Variants of a minibinder against Escherichia coli YhcO

The target was the uncharacterized protein YhcO from Escherichia coli O157:H7.

Target sequence: MNIYTFDFDEIESQEDFYRDFSQTFGLAKDKVRDLDSLWDVLMNDVLPLPLEIEFVHLGEKTRRRFGALILLFDEAEEELEGHLRFNVRH

Starting binder sequence: PTAEEIRIHGRLAAIEGLIGYHKSEIAKTAAKGNGPKNRKEIAENESEIDDLLKRQKLRLEKLAQ

Predicted starting complex, target first:
Amino acid sequence: MNIYTFDFDEIESQEDFYRDFSQTFGLAKDKVRDLDSLWDVLMNDVLPLPLEIEFVHLGEKTRRRFGALILLFDEAEEELEGHLRFNVRH
Amino acid sequence: PTAEEIRIHGRLAAIEGLIGYHKSEIAKTAAKGNGPKNRKEIAENESEIDDLLKRQKLRLEKLAQ
């Protein structure tokens, strides 16, 4: 299972995340541009499952700023029955 | 309550807290001025609230089943 790590010391906005995510998985520009398009990518067999997504350097304020993103990955882990794993580290 | 219902209620509570956080961020950003950077930040927070409201609706629907 491959682990893909996103560093929130370097990610400052949702747009930064979408750019980094798209680069990580080789996705076309604008395929992931908001939470709806991200959800579609996670649900439609686009990514090489099984895999793990890991967020690192999430302080309390950063967790709140990106709370909808975190919730989306938590919901995706449940929906995909653990074939996508999601972990948050400080 | 079932384990599933407990998880749904936990997520609803998290959603409520996050909506409040984004509303507070909009108010703080608006107080700084009306420049294009501030307007963009406000729009991003509004988009987050819209997504959270969608997630809230889905979880409320699942709870009603």
């Amino acid at each position: 299972m491959n682990i893909y790590t996103f560093d929130f010391d370097e990610i400052e906005s949702q747009e930064d995340f979408y750019r980094d995510f798209s680069q990580t998985f080789g996705l076309a520009k604008d395929k992931v541009r908001d939470l709806d398009s991200l959800w579609d990518v996670l649900m439609n067999d686009v990514l090489p499952l099984p895999l793990e997504i890991e967020f690192v350097h999430l302080g309390e304020k950063t967790r709140r700023r990106f709370g909808a993103l975190i919730l989306l990955f938590d919901e995706a882990e449940e929906e995909l029955e653990g074939h996508l794993r999601f972990n948050v580290r400080h | 309550p079932t384990a599933e219902e407990i998880r749904i209620h936990g997520r609803l509570a998290a959603i409520e807290g996050l909506i409040g956080y984004h509303k507070s961020e909009i108010a703080k950003t608006a107080a700084k001025g009306n420049g294009p950077k501030n307007r963009k930040e406000i729009a991003e927070n509004e988009s987050e609230i819209d997504d959270l409201l969608k997630r809230q609706k889905l979880r409320l629907e699942k709870l009603a089943q």

All structures and binding effects described here were predicted by computation, and none was measured.

(1) The first mutant carried D51->N in helix 2 of the binder and was predicted to bind far more tightly than the starting design. D51 had rested against target L35, with its negative charge close to that of target D36. Asparagine, similar in size but neutral, kept the L35 contact. Relief of charge repulsion was the likely source of the gain, which came even though binder E48 lost its hydrogen bond to target Q14. This mutant became the running best.

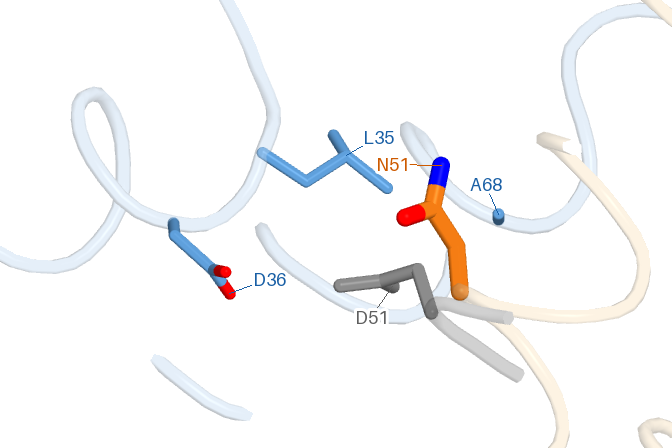
D51->N with target L35, D36 and A68, showing the old side chain in gray, the new one in orange and target residues in blue. Each close-up shows one of several predicted models, with close polar atoms joined by dashes; only those that persist from model to model count as bonds in the text.

(2) The swap R55->I, also in helix 2, ranked about level with the running best and was not kept. Arginine had formed a salt bridge with target E75, whereas isoleucine lay against the nonpolar target residues A68 and L72. Binder H22 and E48 also gained hydrogen bonds to the target backbone, while binder R11 lost its salt bridge to target D74. The gains and losses may have roughly cancelled.

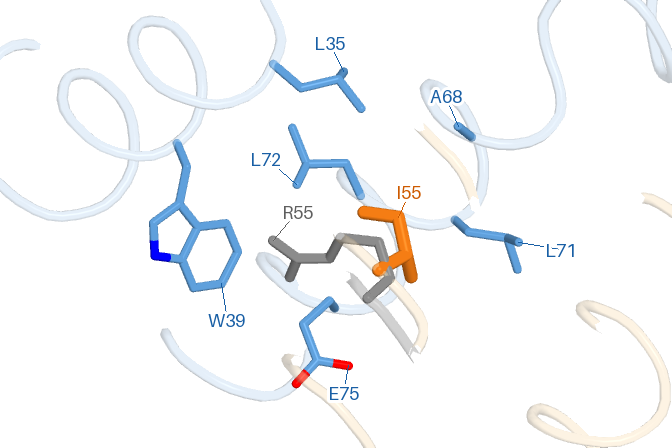
R55->I with target L35, W39, A68, L71, L72 and E75.

(3) In helix 1, R11->H left the prediction essentially unchanged. R11 had paired with the acidic target residues D74 and E78 and leaned on target E75; the shorter histidine met target L71 instead. Binder R59 and K62 formed new salt bridges with target E78, which may have made up for the loss. The running best kept its arginine.

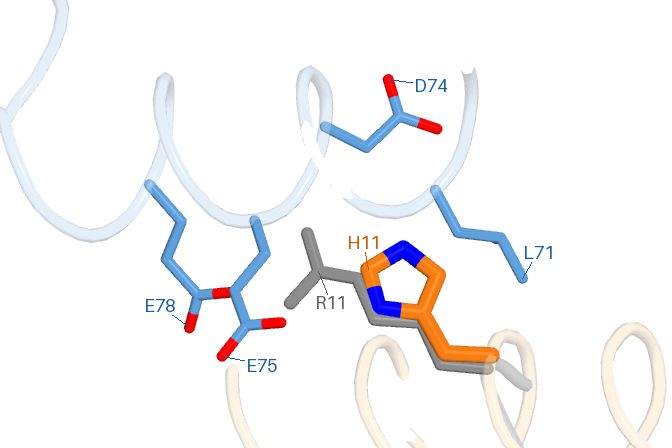
R11->H beside target L71, D74, E75 and E78.

(4) A mutant combining R11->T in helix 1 with R59->L in helix 2 came out about even with the running best, and neither swap was retained. Threonine exchanged the salt bridges to target D74 and E78 for contact with target L71. Leucine gave up the salt bridge to target E75 and only grazed that residue. Elsewhere, binder K54 and K62 lost salt bridges, while binder H22 and E48 gained hydrogen bonds. This mutant alone could not separate the effects of the two swaps.

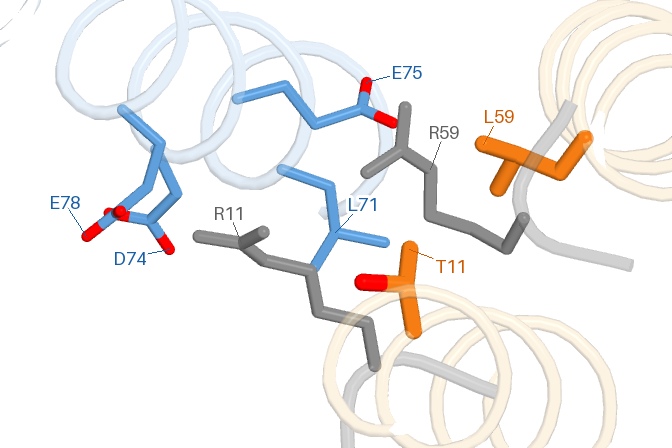
R11->T and R59->L with target L71, D74, E75 and E78.

(5) The predicted effect of R11->A was neutral, so the running best stood. Alanine made no lasting contact with the target, and the links from this position to target D74, E75 and E78 disappeared. The arginine therefore seemed dispensable, although new contacts elsewhere, including a salt bridge between binder E44 and target R65, may have compensated.

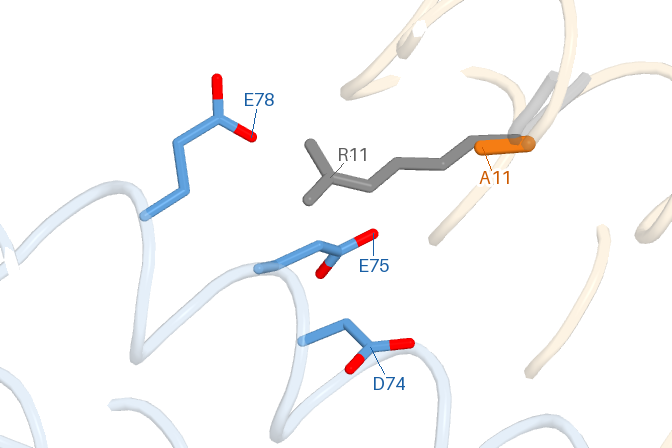
R11->A with target D74, E75 and E78.

(6) Made on its own, R11->T ranked worse than the running best and was set aside. Threonine lost the arginine's salt bridges and only brushed target L71. Binder K62 also lost its salt bridge to target E79, and binder E44, while pairing with target R65, came near the like charge of target E15. Because alanine and histidine had been tolerated, removal of the arginine could not by itself explain the decline; the shifts elsewhere may have contributed.

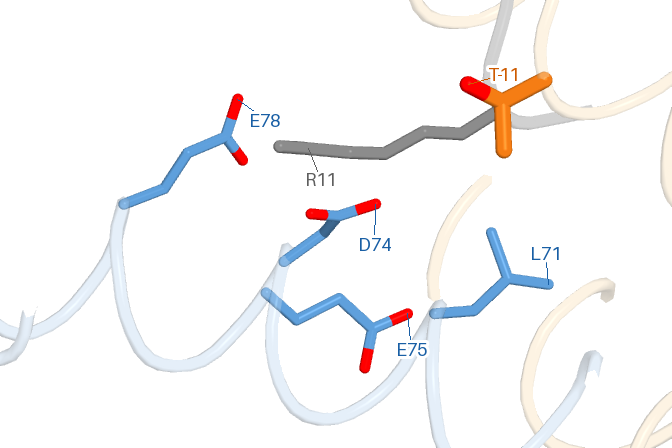
R11->T next to target L71, D74, E75 and E78.

(7) With H22->Y in helix 1, the binder was predicted to bind more weakly, and histidine was retained. H22 had made only glancing contact with target R64 and R65. Tyrosine formed hydrogen bonds to the backbone of target R65 and A68 and settled against A68. However, binder L18 lost contact with target R64, and binder R11 lost its salt bridge to target D74. The larger ring may have made its own contacts at the expense of others along the helix.

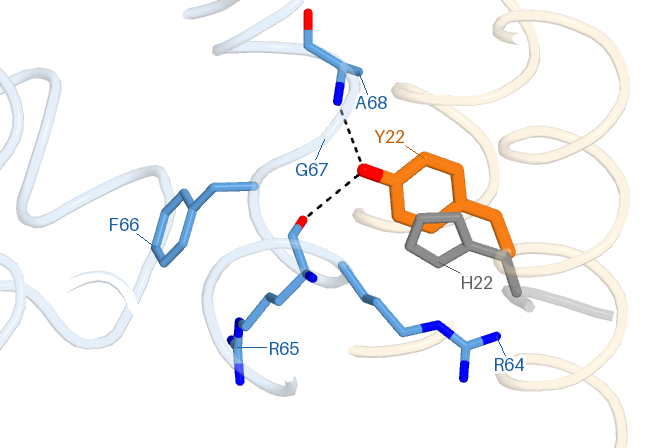
H22->Y with target R64, R65, F66, G67 and A68.

(8) The helix 2 mutant E48->Y came out behind in the prediction and was dropped. Glutamate had been only loosely in touch with target Q14, R65 and A68, whereas tyrosine hydrogen-bonded to Q14 and pressed against target Q14, L35 and A68. Meanwhile, binder L18 and Y21 came away from target R64, and the salt bridge from binder R11 to target D74 broke. As at position 22, a closer local fit appeared to disturb the seating of helix 1.

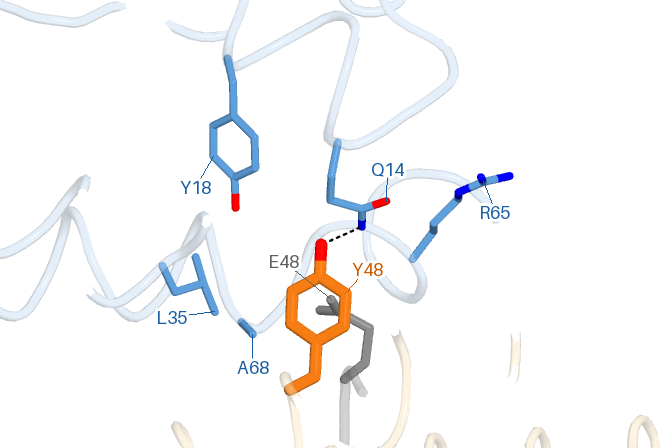
E48->Y among target Q14, Y18, L35, R65 and A68.

(9) Y21->E, in helix 1, was expected neither to help nor to hurt. The tyrosine had lain against target R64, and glutamate formed a salt bridge with the same residue, while binder L18 lost contact with target G67. An arginine can accommodate either an aromatic ring or an acidic partner, and here the two seemed about equally suitable. The swap was not carried forward.

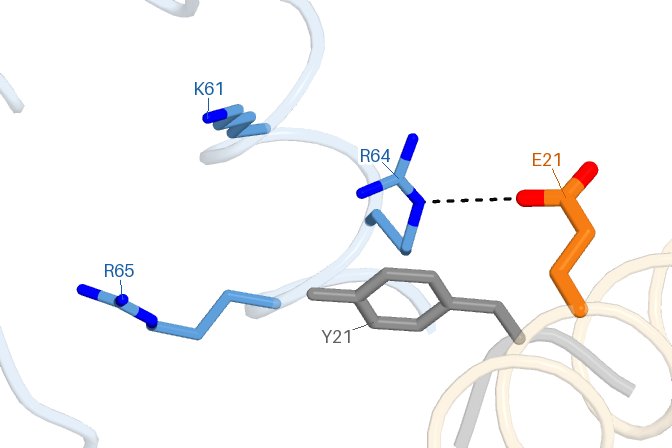
Y21->E with target K61, R64 and R65.

(10) The R55->S mutant ranked about the same as the running best and did not replace it. The small serine lost the salt bridge to target E75 and found no stable partner. As with isoleucine at this position, binder H22 and E48 gained hydrogen bonds to the target backbone. Together, the two mutants suggested that R55 brought little net benefit despite its charge pairing.

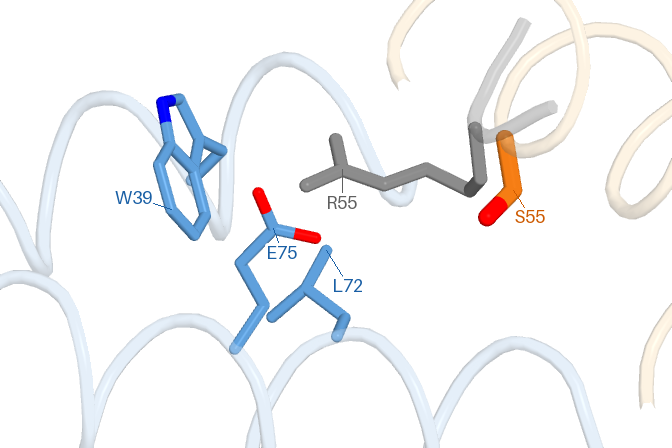
R55->S with target W39, L72 and E75.

(11) For R11->L, the predicted effect was negative, and the running best was unchanged. Leucine could not pair with target D74 or E78 and scarcely reached target L71, so its nonpolar side chain supplied little packing in return. Yet the gains elsewhere, at binder H22 and E44, resembled those seen with alanine. The contacts did not explain why leucine fared worse than alanine.

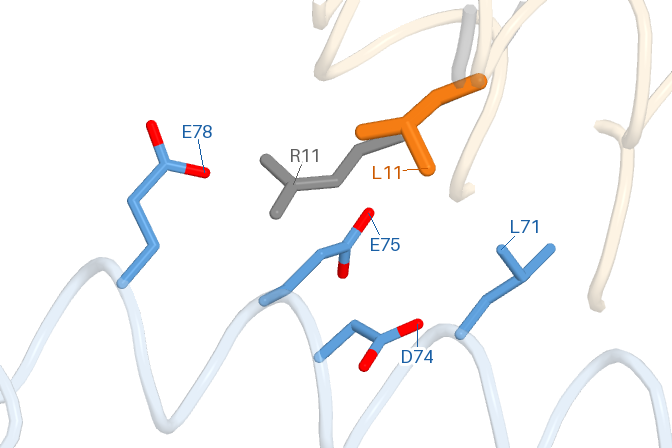
R11->L alongside target L71, D74, E75 and E78.

(12) Y21->D made no clear difference to the prediction and was not adopted. Aspartate, shorter than glutamate, made only marginal contact with target R64, where the tyrosine had rested. Binder L18 also lost contact with that arginine, but binder H22 packed against it and hydrogen-bonded to its backbone. Position 21 thus appeared tolerant, perhaps because neighboring binder residues could engage the same part of the target.

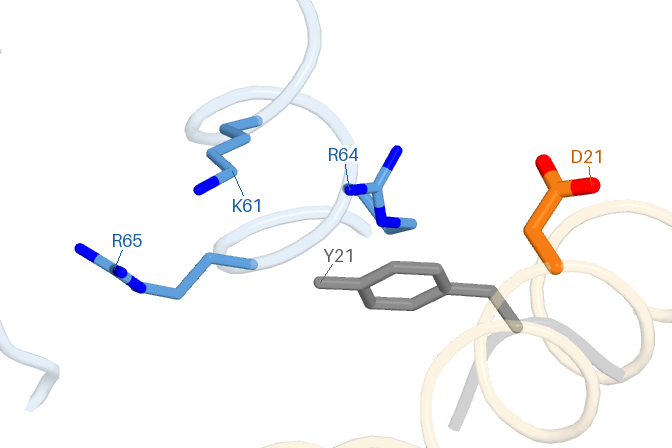
Y21->D near target K61, R64 and R65.

(13) The pair R11->T and R55->V came out ahead in the prediction and joined N51 in a new running best. The salt bridges from these positions to target D74, E75 and E78 were lost. T11 had no persistent target contact, while V55 sat against target A68 and L71. Binder R7 gained contact with target E78, and binder H22 and E48 hydrogen-bonded to the backbone of target R64 and G67, respectively. Since R11->T alone had ranked worse, valine probably helped in this background by matching the nonpolar surface. It was not tested alone, however, and isoleucine had been neutral, so the benefit may have required the combination.

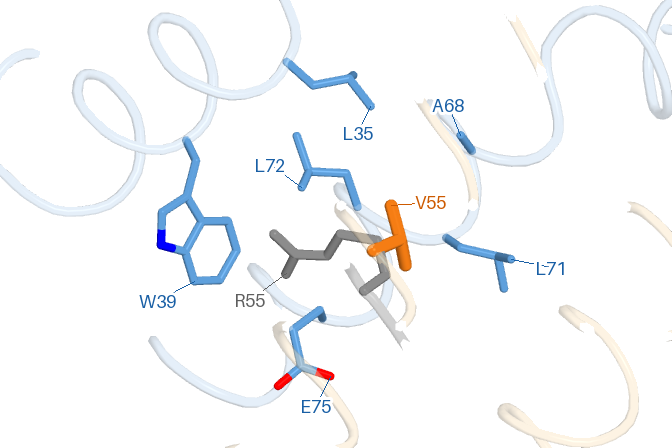
R55->V with target L35, W39, A68, L71, L72 and E75.

(14) Added to that design, R59->L had a positive predicted effect, and the mutant became the running best. R59 had packed against target E75, formed a salt bridge with it and hydrogen-bonded to the backbone of target L71. Leucine kept only the packing. Binder T11 now reached target L71, while binder K54 lost its packing against target D36. A compact nonpolar side chain may have let the helices settle more favorably, though the contacts did not establish this. The result agreed with the earlier mutants in which R11->T ranked level when accompanied by R59->L but worse alone.

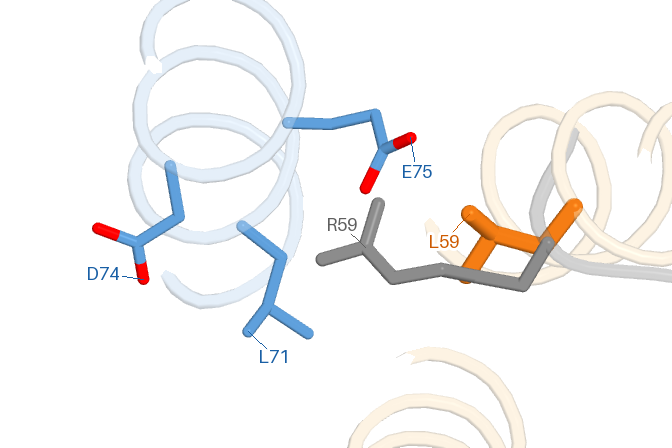
R59->L with target L71, D74 and E75.

(15) N34->S in the binder's loop, together with K37->A in helix 2, ranked on a par with the running best. Neither position made sustained contact with the target before or after the swaps, which probably accounted for the result. Changes elsewhere, including loss of the salt bridge between binder K54 and target D36, had no evident net effect. Neither swap was kept.

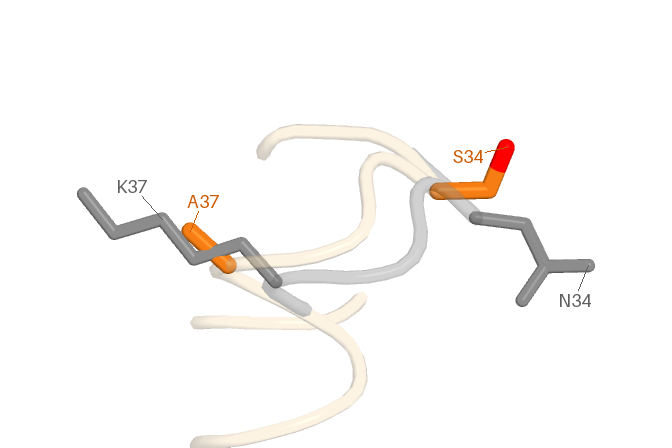
N34->S and K37->A, with no target residue close enough to be drawn.

(16) The E48->W mutant was predicted to bind about as tightly as the running best and was not taken forward. Glutamate had lain against target R65 and hydrogen-bonded to the backbone of target G67 and A68; tryptophan preserved only the R65 contact. A new hydrogen bond from binder Y21 to target R64, and added packing by binder K54 and V55, may have offset the loss. Unlike tyrosine in the earlier background, this ring cost helix 1 none of its contacts.

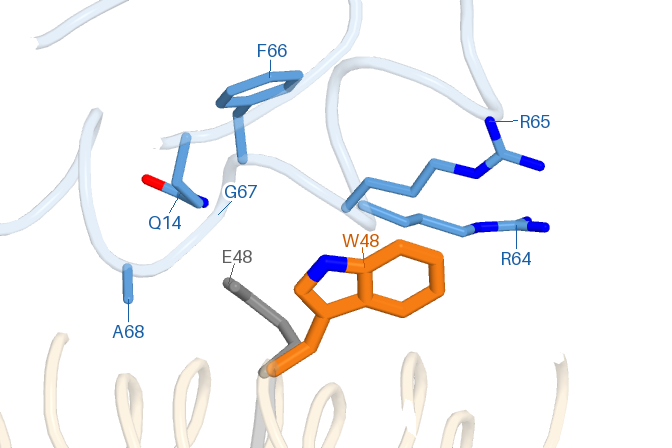
E48->W with target Q14, R64, R65, F66, G67 and A68.

The best design overall was mutant 14, which carried D51->N, R11->T, R55->V and R59->L. It ranked far better than the starting design, and its interface was predicted with confidence.

Final binder sequence: PTAEEIRIHGTLAAIEGLIGYHKSEIAKTAAKGNGPKNRKEIAENESEIDNLLKVQKLLLEKLAQ

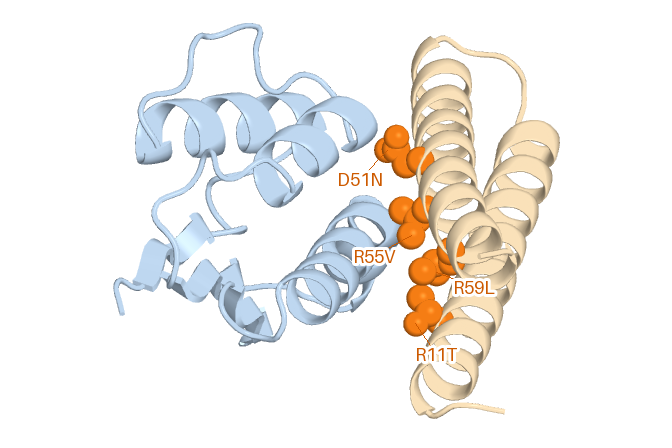
The final complex, with the target in pale blue, the binder in pale orange and the side chains that differ from the start as orange spheres.

Against YhcO, the predictions favored a largely uncharged center surrounded by polar contacts. In the final model, binder T11 and I15 covered target L71, binder L18 met target R64 and G67, binder L52 and V55 lay on target A68, and binder L58 touched target W39. Binder H22 and E48 hydrogen-bonded to the target backbone. Salt bridges joined binder R7 to target E75 and E78, binder E44 to target R65, binder K54 to target D36, and binder K62 to target E75 and E79. Many of these positions were never varied, so their roles rested on the model alone.

The clearest predicted preference was for neutral asparagine at binder position 51, against target L35 and near the acidic target D36. Compact nonpolar side chains were also favored, with valine at binder position 55 and leucine at 59 in the presence of T11, while position 21 accepted tyrosine or an acidic residue. The predictions argued against aspartate at binder position 51, tyrosine at 22 or 48, and leucine or threonine at 11 as a lone swap. Extra contacts at one position were a poor guide to predicted binding when others were lost elsewhere.